The starting design is a 63-residue helical minibinder, rich in charged side chains, and the prediction cannot settle on where it sits against its target. That target is ribosomal RNA large subunit methyltransferase H from Clostridia.

Target sequence: MQVNLITIGSLKADYIQRGSDEFSKRLSRYTDLEIIEIKAEKLRSNLSDAEKDKIKKQEAERILKKMSNTAYSIALDYQGKHMTSKGLAKSINNLQLQGYSELDFIIGGTLGLHSQVKDAADHVLSLSNMTFTHEMARLILLEQIYRAFKILNGEEYHR

Starting binder: SEEEEMKKLMEEIMELAKELGYSEEERKRLRKQMEESGLDVEELRMLRDAFRSMAEEMKEENQ

Modelled complex:
Amino acid sequence: MQVNLITIGSLKADYIQRGSDEFSKRLSRYTDLEIIEIKAEKLRSNLSDAEKDKIKKQEAERILKKMSNTAYSIALDYQGKHMTSKGLAKSINNLQLQGYSELDFIIGGTLGLHSQVKDAADHVLSLSNMTFTHEMARLILLEQIYRAFKILNGEEYHR
Amino acid sequence: SEEEEMKKLMEEIMELAKELGYSEEERKRLRKQMEESGLDVEELRMLRDAFRSMAEEMKEENQ
């Protein structure tokens, strides 16, 4: 199964970049991981609600172009449904059994995801009740994906 | 209390970062960024778990 991580923006914090690289390396044992970084729109101070919505729409259009019609898609949003590590592992296993060969995870920019992306996604996942920064969300998501694949393969720290 | 647990979690993340070879300056930036991000206790637990996972794999590689 191929896993695509579609994200707005790049990693700037050294500690997050090191963690992201480590989990990407570990994931290569189980899956083909591709990280697709989409350039974030520049944010100015004092943006109106209308300006924020326009920026989110522009980012959404770029995200939608990268989403695969044949992949199962999961958008991250704090208003989505919570899932345990075992729940995520079970979901990935069921998707493989249903014949999916690609899985898209989507993380928005600083302003979050426009509803167009969430409406197009097959599932909306929440990592917590509060919003992580986008860099922290990326690190946490990669760790959760790694844990899910370890569970699926019966790896030692869960079995 | 939640404040006490959050403080303990941040200290644990700092210690794990030190084990991972983060410089003193990198650790200071990490602490400042965590304090400024407004993370709740659940978010700090998830971040701690990610750092702990990294540290455990580093230990395996060194043995």

Every structure and binding outcome here is computed, and none has been measured at the bench. Each round edits the incumbent, meaning the best design so far, and is judged against it.

## Round 1: Positions 54 and 57

What happens when the binder's third helix takes M54→T and E57→Y?

Result: Predicted binding is essentially unchanged, and the starting design stays. One position becomes smaller and more polar while the other trades an acid for an aromatic ring, but the binder still has no definite placement.

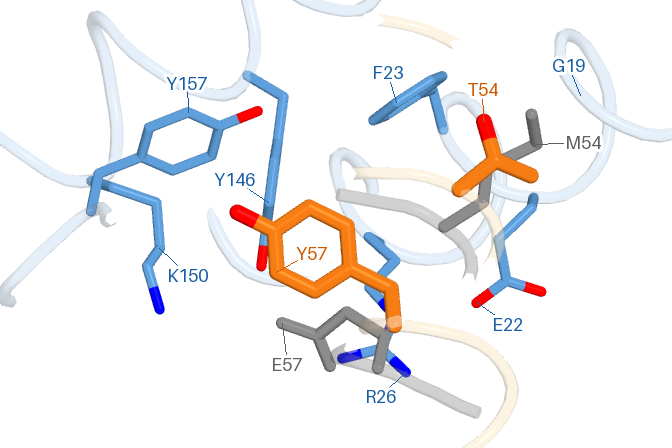
M54→T and E57→Y near target F23, R26 and Y146, with old side chains in gray, new ones in orange and target residues in blue. The close-ups each come from a single predicted structure, whose polar contacts are dashed; only those that persist from model to model count as bonds in the text.

## Round 2: Neighbors in helix 3

How does the binder fare with D49→Q and A50→F?

Result: The pair underperforms in silico and is dropped. It removes a negative charge and replaces a methyl group with a bulky ring. Neither design docks reliably, so contacts cannot explain the decline.

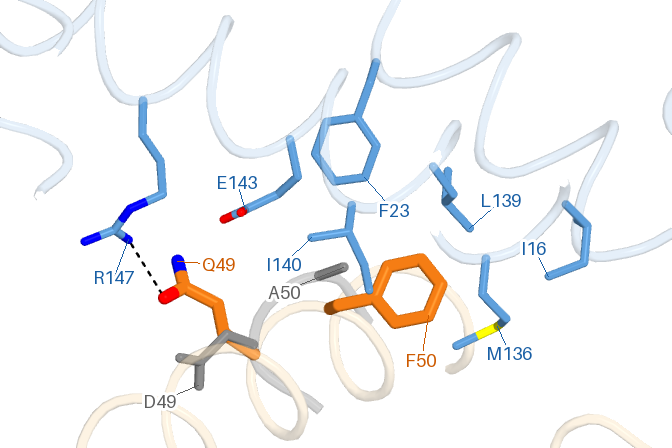
D49→Q and A50→F near target F23, I140, E143 and R147.

## Round 3: Two acids

Does anything change with D40→A, in a binder loop, and E61→D, near the end of helix 3?

Result: The edits are predicted to be tolerated, with no gain to carry forward. Removing one acid and shortening another leaves the binder's position as uncertain as before.

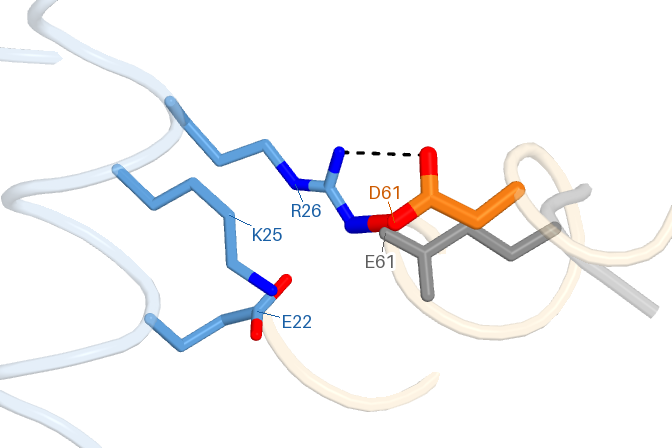
E61→D beside target E22, K25 and R26.

## Round 4: An amide and an isoleucine

What if D49→Q is paired with E57→I, two turns along helix 3?

Result: Computed binding goes up, and both edits enter the incumbent. The binder now has a well-defined seat. Its Q49 hydrogen-bonds to target E143 and rests against R147 and R159. Binder I57 nestles among target E22, F23, R26 and Y146, with a backbone hydrogen bond to R26.

The original acids may have been repelled by target E143 and E22, and isoleucine suits the aromatic rings nearby. How much each edit contributes is unresolved.

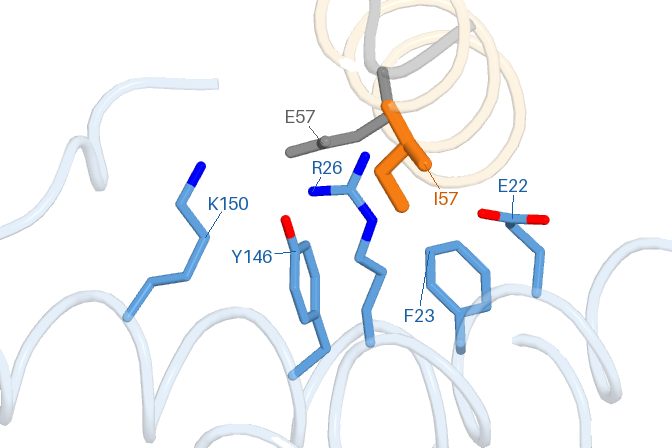
E57→I among target E22, F23, R26 and Y146.

## Round 5: Loop and helix together

What comes of combining Y22→F in a binder loop with M46→E and R52→K in helix 3?

Result: Predicted binding is reduced, so the incumbent stands. Binder M46 had lain on a greasy patch formed by target L127, F132 and I140. The variant docks differently, with E46 hydrogen-bonding to target S85 and forming a salt bridge with R147.

Binder F22, lacking a hydroxyl, loses the hydrogen bond to the backbone of target Y15 and touches Y15 and M136 instead of Y15 and R18. Binder K52 gives up a faint contact with target R159. A charge that fits the greasy patch poorly could explain the move, though no edit is isolated.

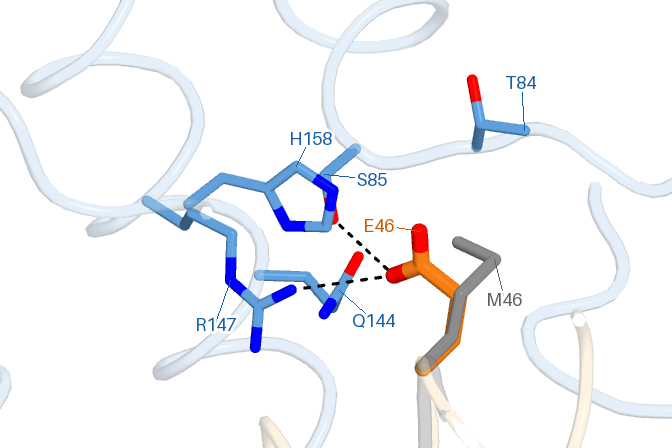
M46→E near target S85, Q144 and R147, with the old binder superimposed on the new pose.

## Round 6: Positions 26 and 46

How do E26→Q in helix 2 and M46→I in helix 3 affect the design?

Result: They are predicted to be damaging and are discarded. The binder no longer has a clear placement. Its E26 had formed a salt bridge with target R18, albeit close to the like charge of D14, and glutamine cannot keep that bridge. Isoleucine is hydrophobic, but it may reach target L127, F132 and I140 less well than the longer, flexible methionine.

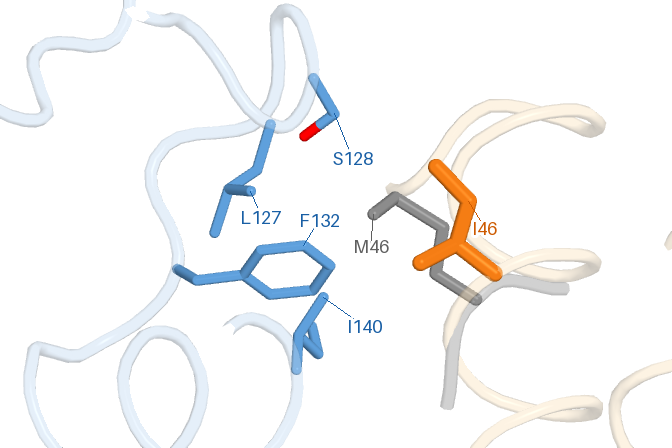
M46→I against target L127, F132 and I140.

## Round 7: A proline in the loop

What follows from D40→P in the loop before helix 3, together with E60→Q near that helix's end?

Result: Computed binding goes down, and neither edit is kept. Binder D40 had touched target M130, while binder E60 formed a salt bridge with target R26. The variant's docking is uncertain, perhaps because proline constrains the loop or because glutamine removes the charge pair.

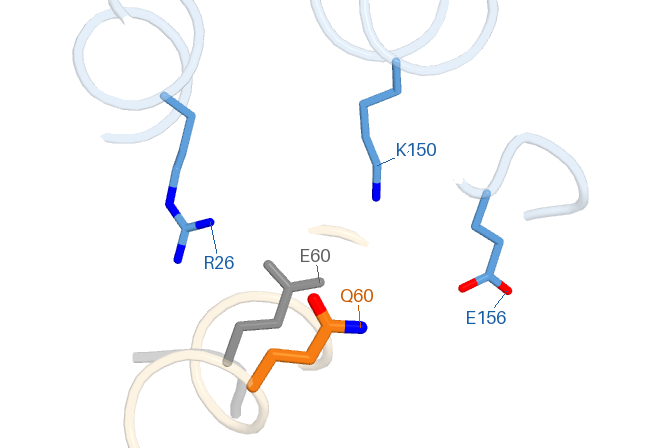
E60→Q near target R26, K150 and E156, with the variant superimposed on the earlier design's pose.

## Round 8: A ring and an acid

How does helix 3 respond to M46→W and Q49→E?

Result: This variant underperforms in silico and is set aside. It also lacks a dependable binding position. Tryptophan may be too broad for the spot methionine occupies on target L127, F132 and I140. Meanwhile, binder E49 would put a negative charge beside target E143, to which glutamine could donate a hydrogen bond.

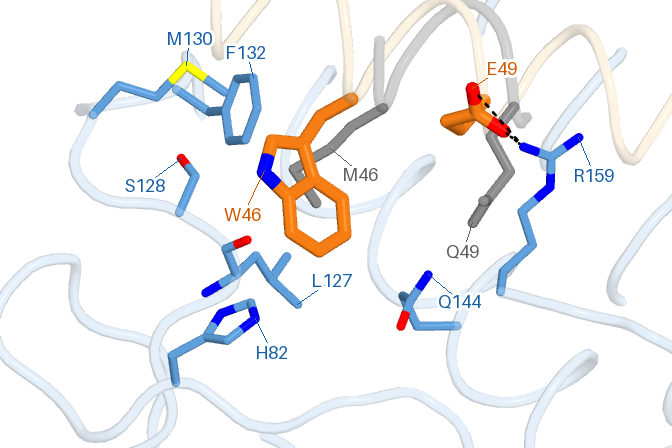
M46→W and Q49→E near target L127, F132, Q144 and R159.

## Round 9: Positions 43 and 53

What do E43→Q and S53→T do along helix 3?

Result: Predicted binding holds about level, leaving the incumbent in place. Binder Q43 stays against target F132 and adds a hydrogen bond to the backbone of T131. Binder T53 retains serine's contact with target F23 and hydrogen bond to E143, and also reaches Y146.

Elsewhere, binder Q49 lets go of target E143, and binder I57 loses its backbone hydrogen bond to target R26. The gains and losses may cancel.

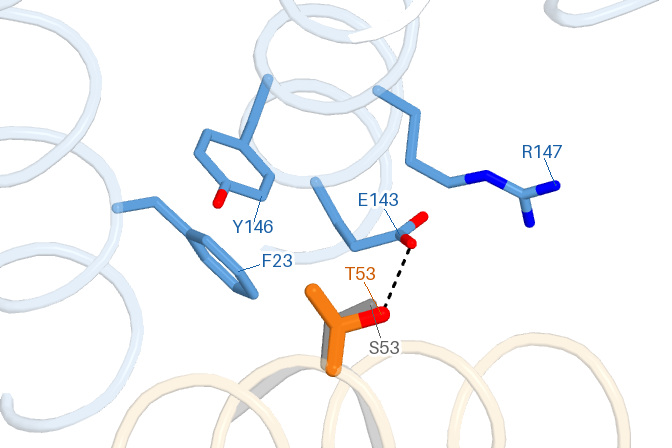
S53→T among target F23, E143, Y146 and R147.

## Round 10: Two light contacts

What is the effect of L47→E and R52→A, both in helix 3?

Result: The pair is predicted to be damaging and goes no further. Binder L47 only grazed target L139 and I140, as binder R52 did target R159, yet the docking becomes ambiguous. Such faint contacts explain little, although an acid next to hydrophobic residues could be costly.

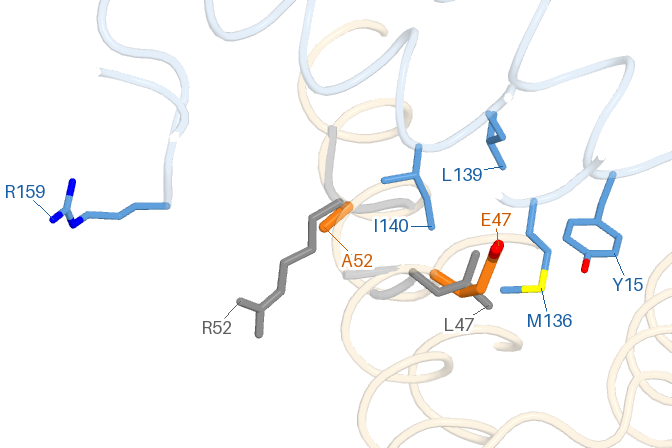
L47→E and R52→A near target L139, I140 and R159.

## Round 11: Opposite charges

What if helix 3 gains a base and an acid through A50→R and I57→D?

Result: Computed binding goes down sharply, and the incumbent remains. No trustworthy placement emerges. Binder A50 sat against target E143, so arginine might seem a natural partner, but it may be too long for the space. At binder position 57, aspartate would remove hydrophobic contact with target F23 and Y146 and bring a like charge toward E22.

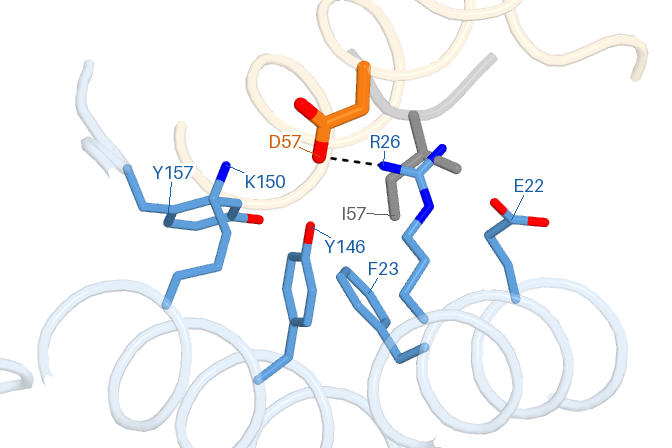
I57→D among target E22, F23, R26 and Y146.

## Round 12: Around target E143

How does the design do with the nonpolar replacements Q49→M and S53→A?

Result: Predicted binding is reduced, and both edits are left behind. Binder Q49 and S53 each hydrogen-bonded to target E143, with the serine also touching target F23. Neither new side chain can replace those bonds, and leaving the acid without a polar partner may be why the binder no longer docks convincingly.

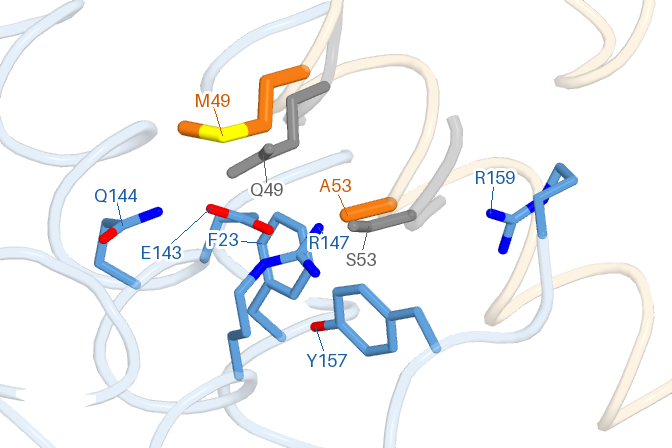
Q49→M and S53→A near target F23, E143 and R147.

## Round 13: Two hydroxyls

Where do A50→S and R52→Y, midway along helix 3, leave the binder?

Result: It underperforms in silico, so the incumbent carries on. The variant's position on the target is unclear. Serine adds polarity where alanine's methyl met target E143, and it is less inclined to form a helix. Tyrosine replaces an arginine that merely brushed target R159. Either edit could be responsible.

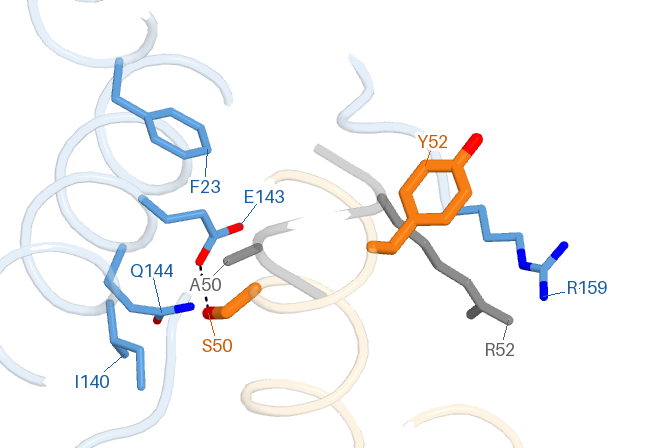
A50→S and R52→Y near target F23, I140, E143 and R159.

## Round 14: Positions 43 and 50

What happens with E43→F and A50→K in helix 3?

Result: The combination is predicted to be severely damaging and is rejected. Binder E43 had leaned on target F132 and binder A50 on target E143, but the variant finds no settled position. Both rounds that place a long, positive side chain at binder position 50 show steep declines, which casts suspicion on that choice without isolating it.

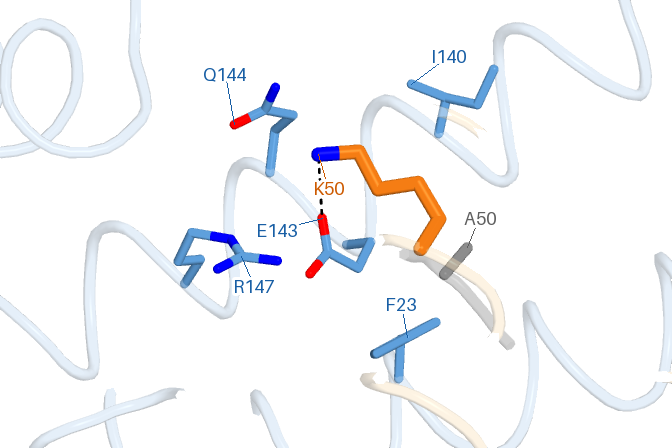
A50→K beside target F23, I140, E143 and R147.

## Round 15: Both ends of helix 3

How do E43→Q and E61→D, each seen earlier with another partner, behave together?

Result: Predicted binding is improved, making this the new incumbent. Binder Q43 again hydrogen-bonds to the backbone of target T131 while staying on F132, and its amide offers a donor that glutamate lacks. Binder D61 preserves the salt bridge to target R26 and remains near the like charge of E22. Binder Q49 loses its hold on target E143.

The new hydrogen bond may help, but it also appears in round 9 without a net gain, so the credit belongs to the pair.

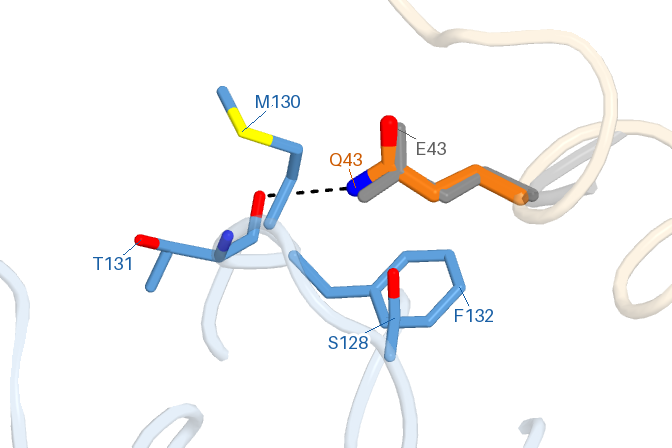
E43→Q beside target S128, M130, T131 and F132.

## Round 16: Charges on helix 2

What does the charge reversal E26→R do alongside Q33→D?

Result: The variant outperforms the incumbent in silico and replaces it. Binder E26 had paired with target R18 while sitting near the like charge of D14. Binder R26 reverses this, bridging to target D14 and lying against R18 despite their shared positive charge. Binder D33 still touches target Y15 but loses glutamine's hydrogen bond to it.

Farther away, binder S53 gains a hydrogen bond to target R147, and binder A50 loses contact with target L139. Arginine's added packing may matter, but these trades offer no single explanation.

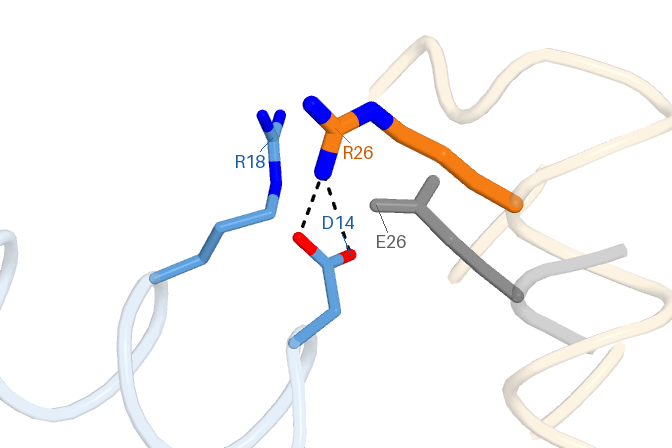
E26→R beside target D14 and R18.

## Round 17: Positions 43 and 57

How does this incumbent take the reversion Q43→E combined with I57→D?

Result: Predicted binding is greatly reduced, so the binder keeps Q43 and I57. Binder E43 stays on target F132 but hydrogen-bonds to S128 instead of the T131 backbone. Binder D57 forms salt bridges with target R26 and K150 and a hydrogen bond to Y146, while losing contact with E22 and F23.

Target R26 gains a backbone hydrogen bond with binder M54 but loses its bridge to binder D61, and binder S53 releases target R147. Together with round 11, this suggests that new polar bonds do not repay the loss of isoleucine's hydrophobic packing.

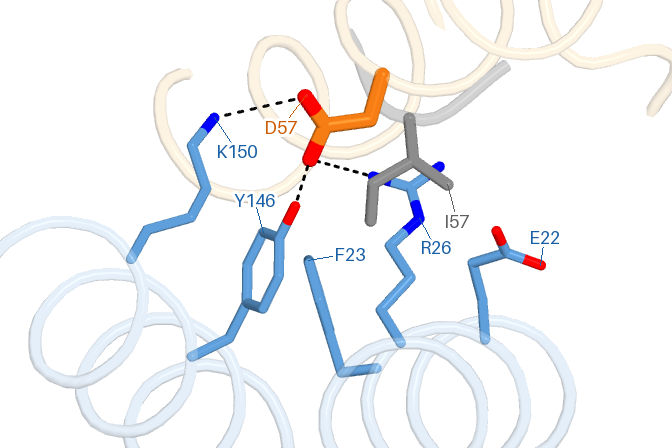
I57→D among target F23, R26, Y146 and K150.

## Round 18: Across two helices

What comes of R29→E in helix 2 with A50→V and M54→L in helix 3?

Result: The trio is predicted to be advantageous and joins the incumbent. Binder R29 had no consistent partner, whereas E29 touches target A13 and Y15 and hydrogen-bonds to the backbone of D14. Binder V50 keeps alanine's contacts with target F23 and E143 and extends to L139 and I140. Binder L54 adds target E22 to methionine's contacts with G19 and F23, while binder Y22 slips off target R18.

Valine plausibly fills a small hydrophobic hollow that suits phenylalanine, serine and the long bases less well, though all three edits share the credit.

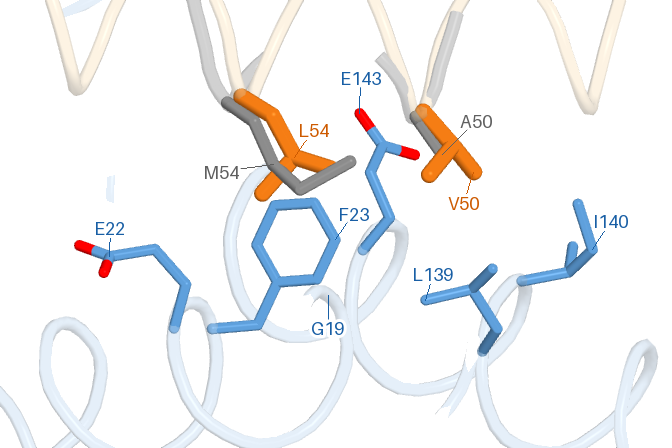
A50→V and M54→L against target G19, F23, L139, I140 and E143.

## What the target wants

The best design overall comes from round 18, and it far outperforms the start in silico. It carries E26→R, R29→E, Q33→D, E43→Q, D49→Q, A50→V, M54→L, E57→I and E61→D.

Final binder: SEEEEMKKLMEEIMELAKELGYSEERRKELRKDMEESGLDVEQLRMLRQVFRSLAEIMKEDNQ

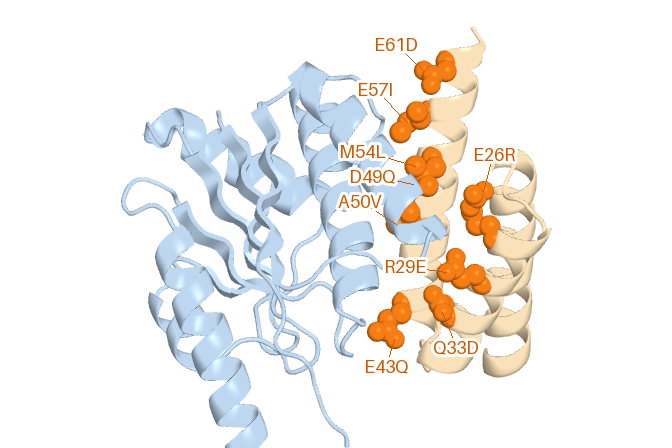
The whole final complex, with the target in pale blue, the binder in pale orange and side chains that differ from the start as orange spheres.

The predictions favor a hydrophobic stripe along binder helix 3. Flexible M46 covers target L127, F132 and I140, compact V50 meets target F23, L139 and I140, and the binder's aliphatic L54 and I57 gather around target F23.

Beside that stripe, they favor neutral polar side chains: binder Q43 for the backbone of target M130 and T131, binder Q49 against target R147, and a small hydroxyl at binder position 53 for target E143. Charges fit at the rim, where binder R26, E60 and D61 pair with target D14, K150 and R26, respectively. Target Y15 provides a second anchor, surrounded by binder Y22, R26, E29, L30, D33 and F51.

Because the edits come in groups, advice on any one position is an inference. Still, the predictions favor keeping acids away from binder positions 46, 47, 49 and especially 57, retaining methionine at 46 and a hydrogen-bond partner for target E143, and avoiding bulky, polar or positively charged side chains at binder position 50.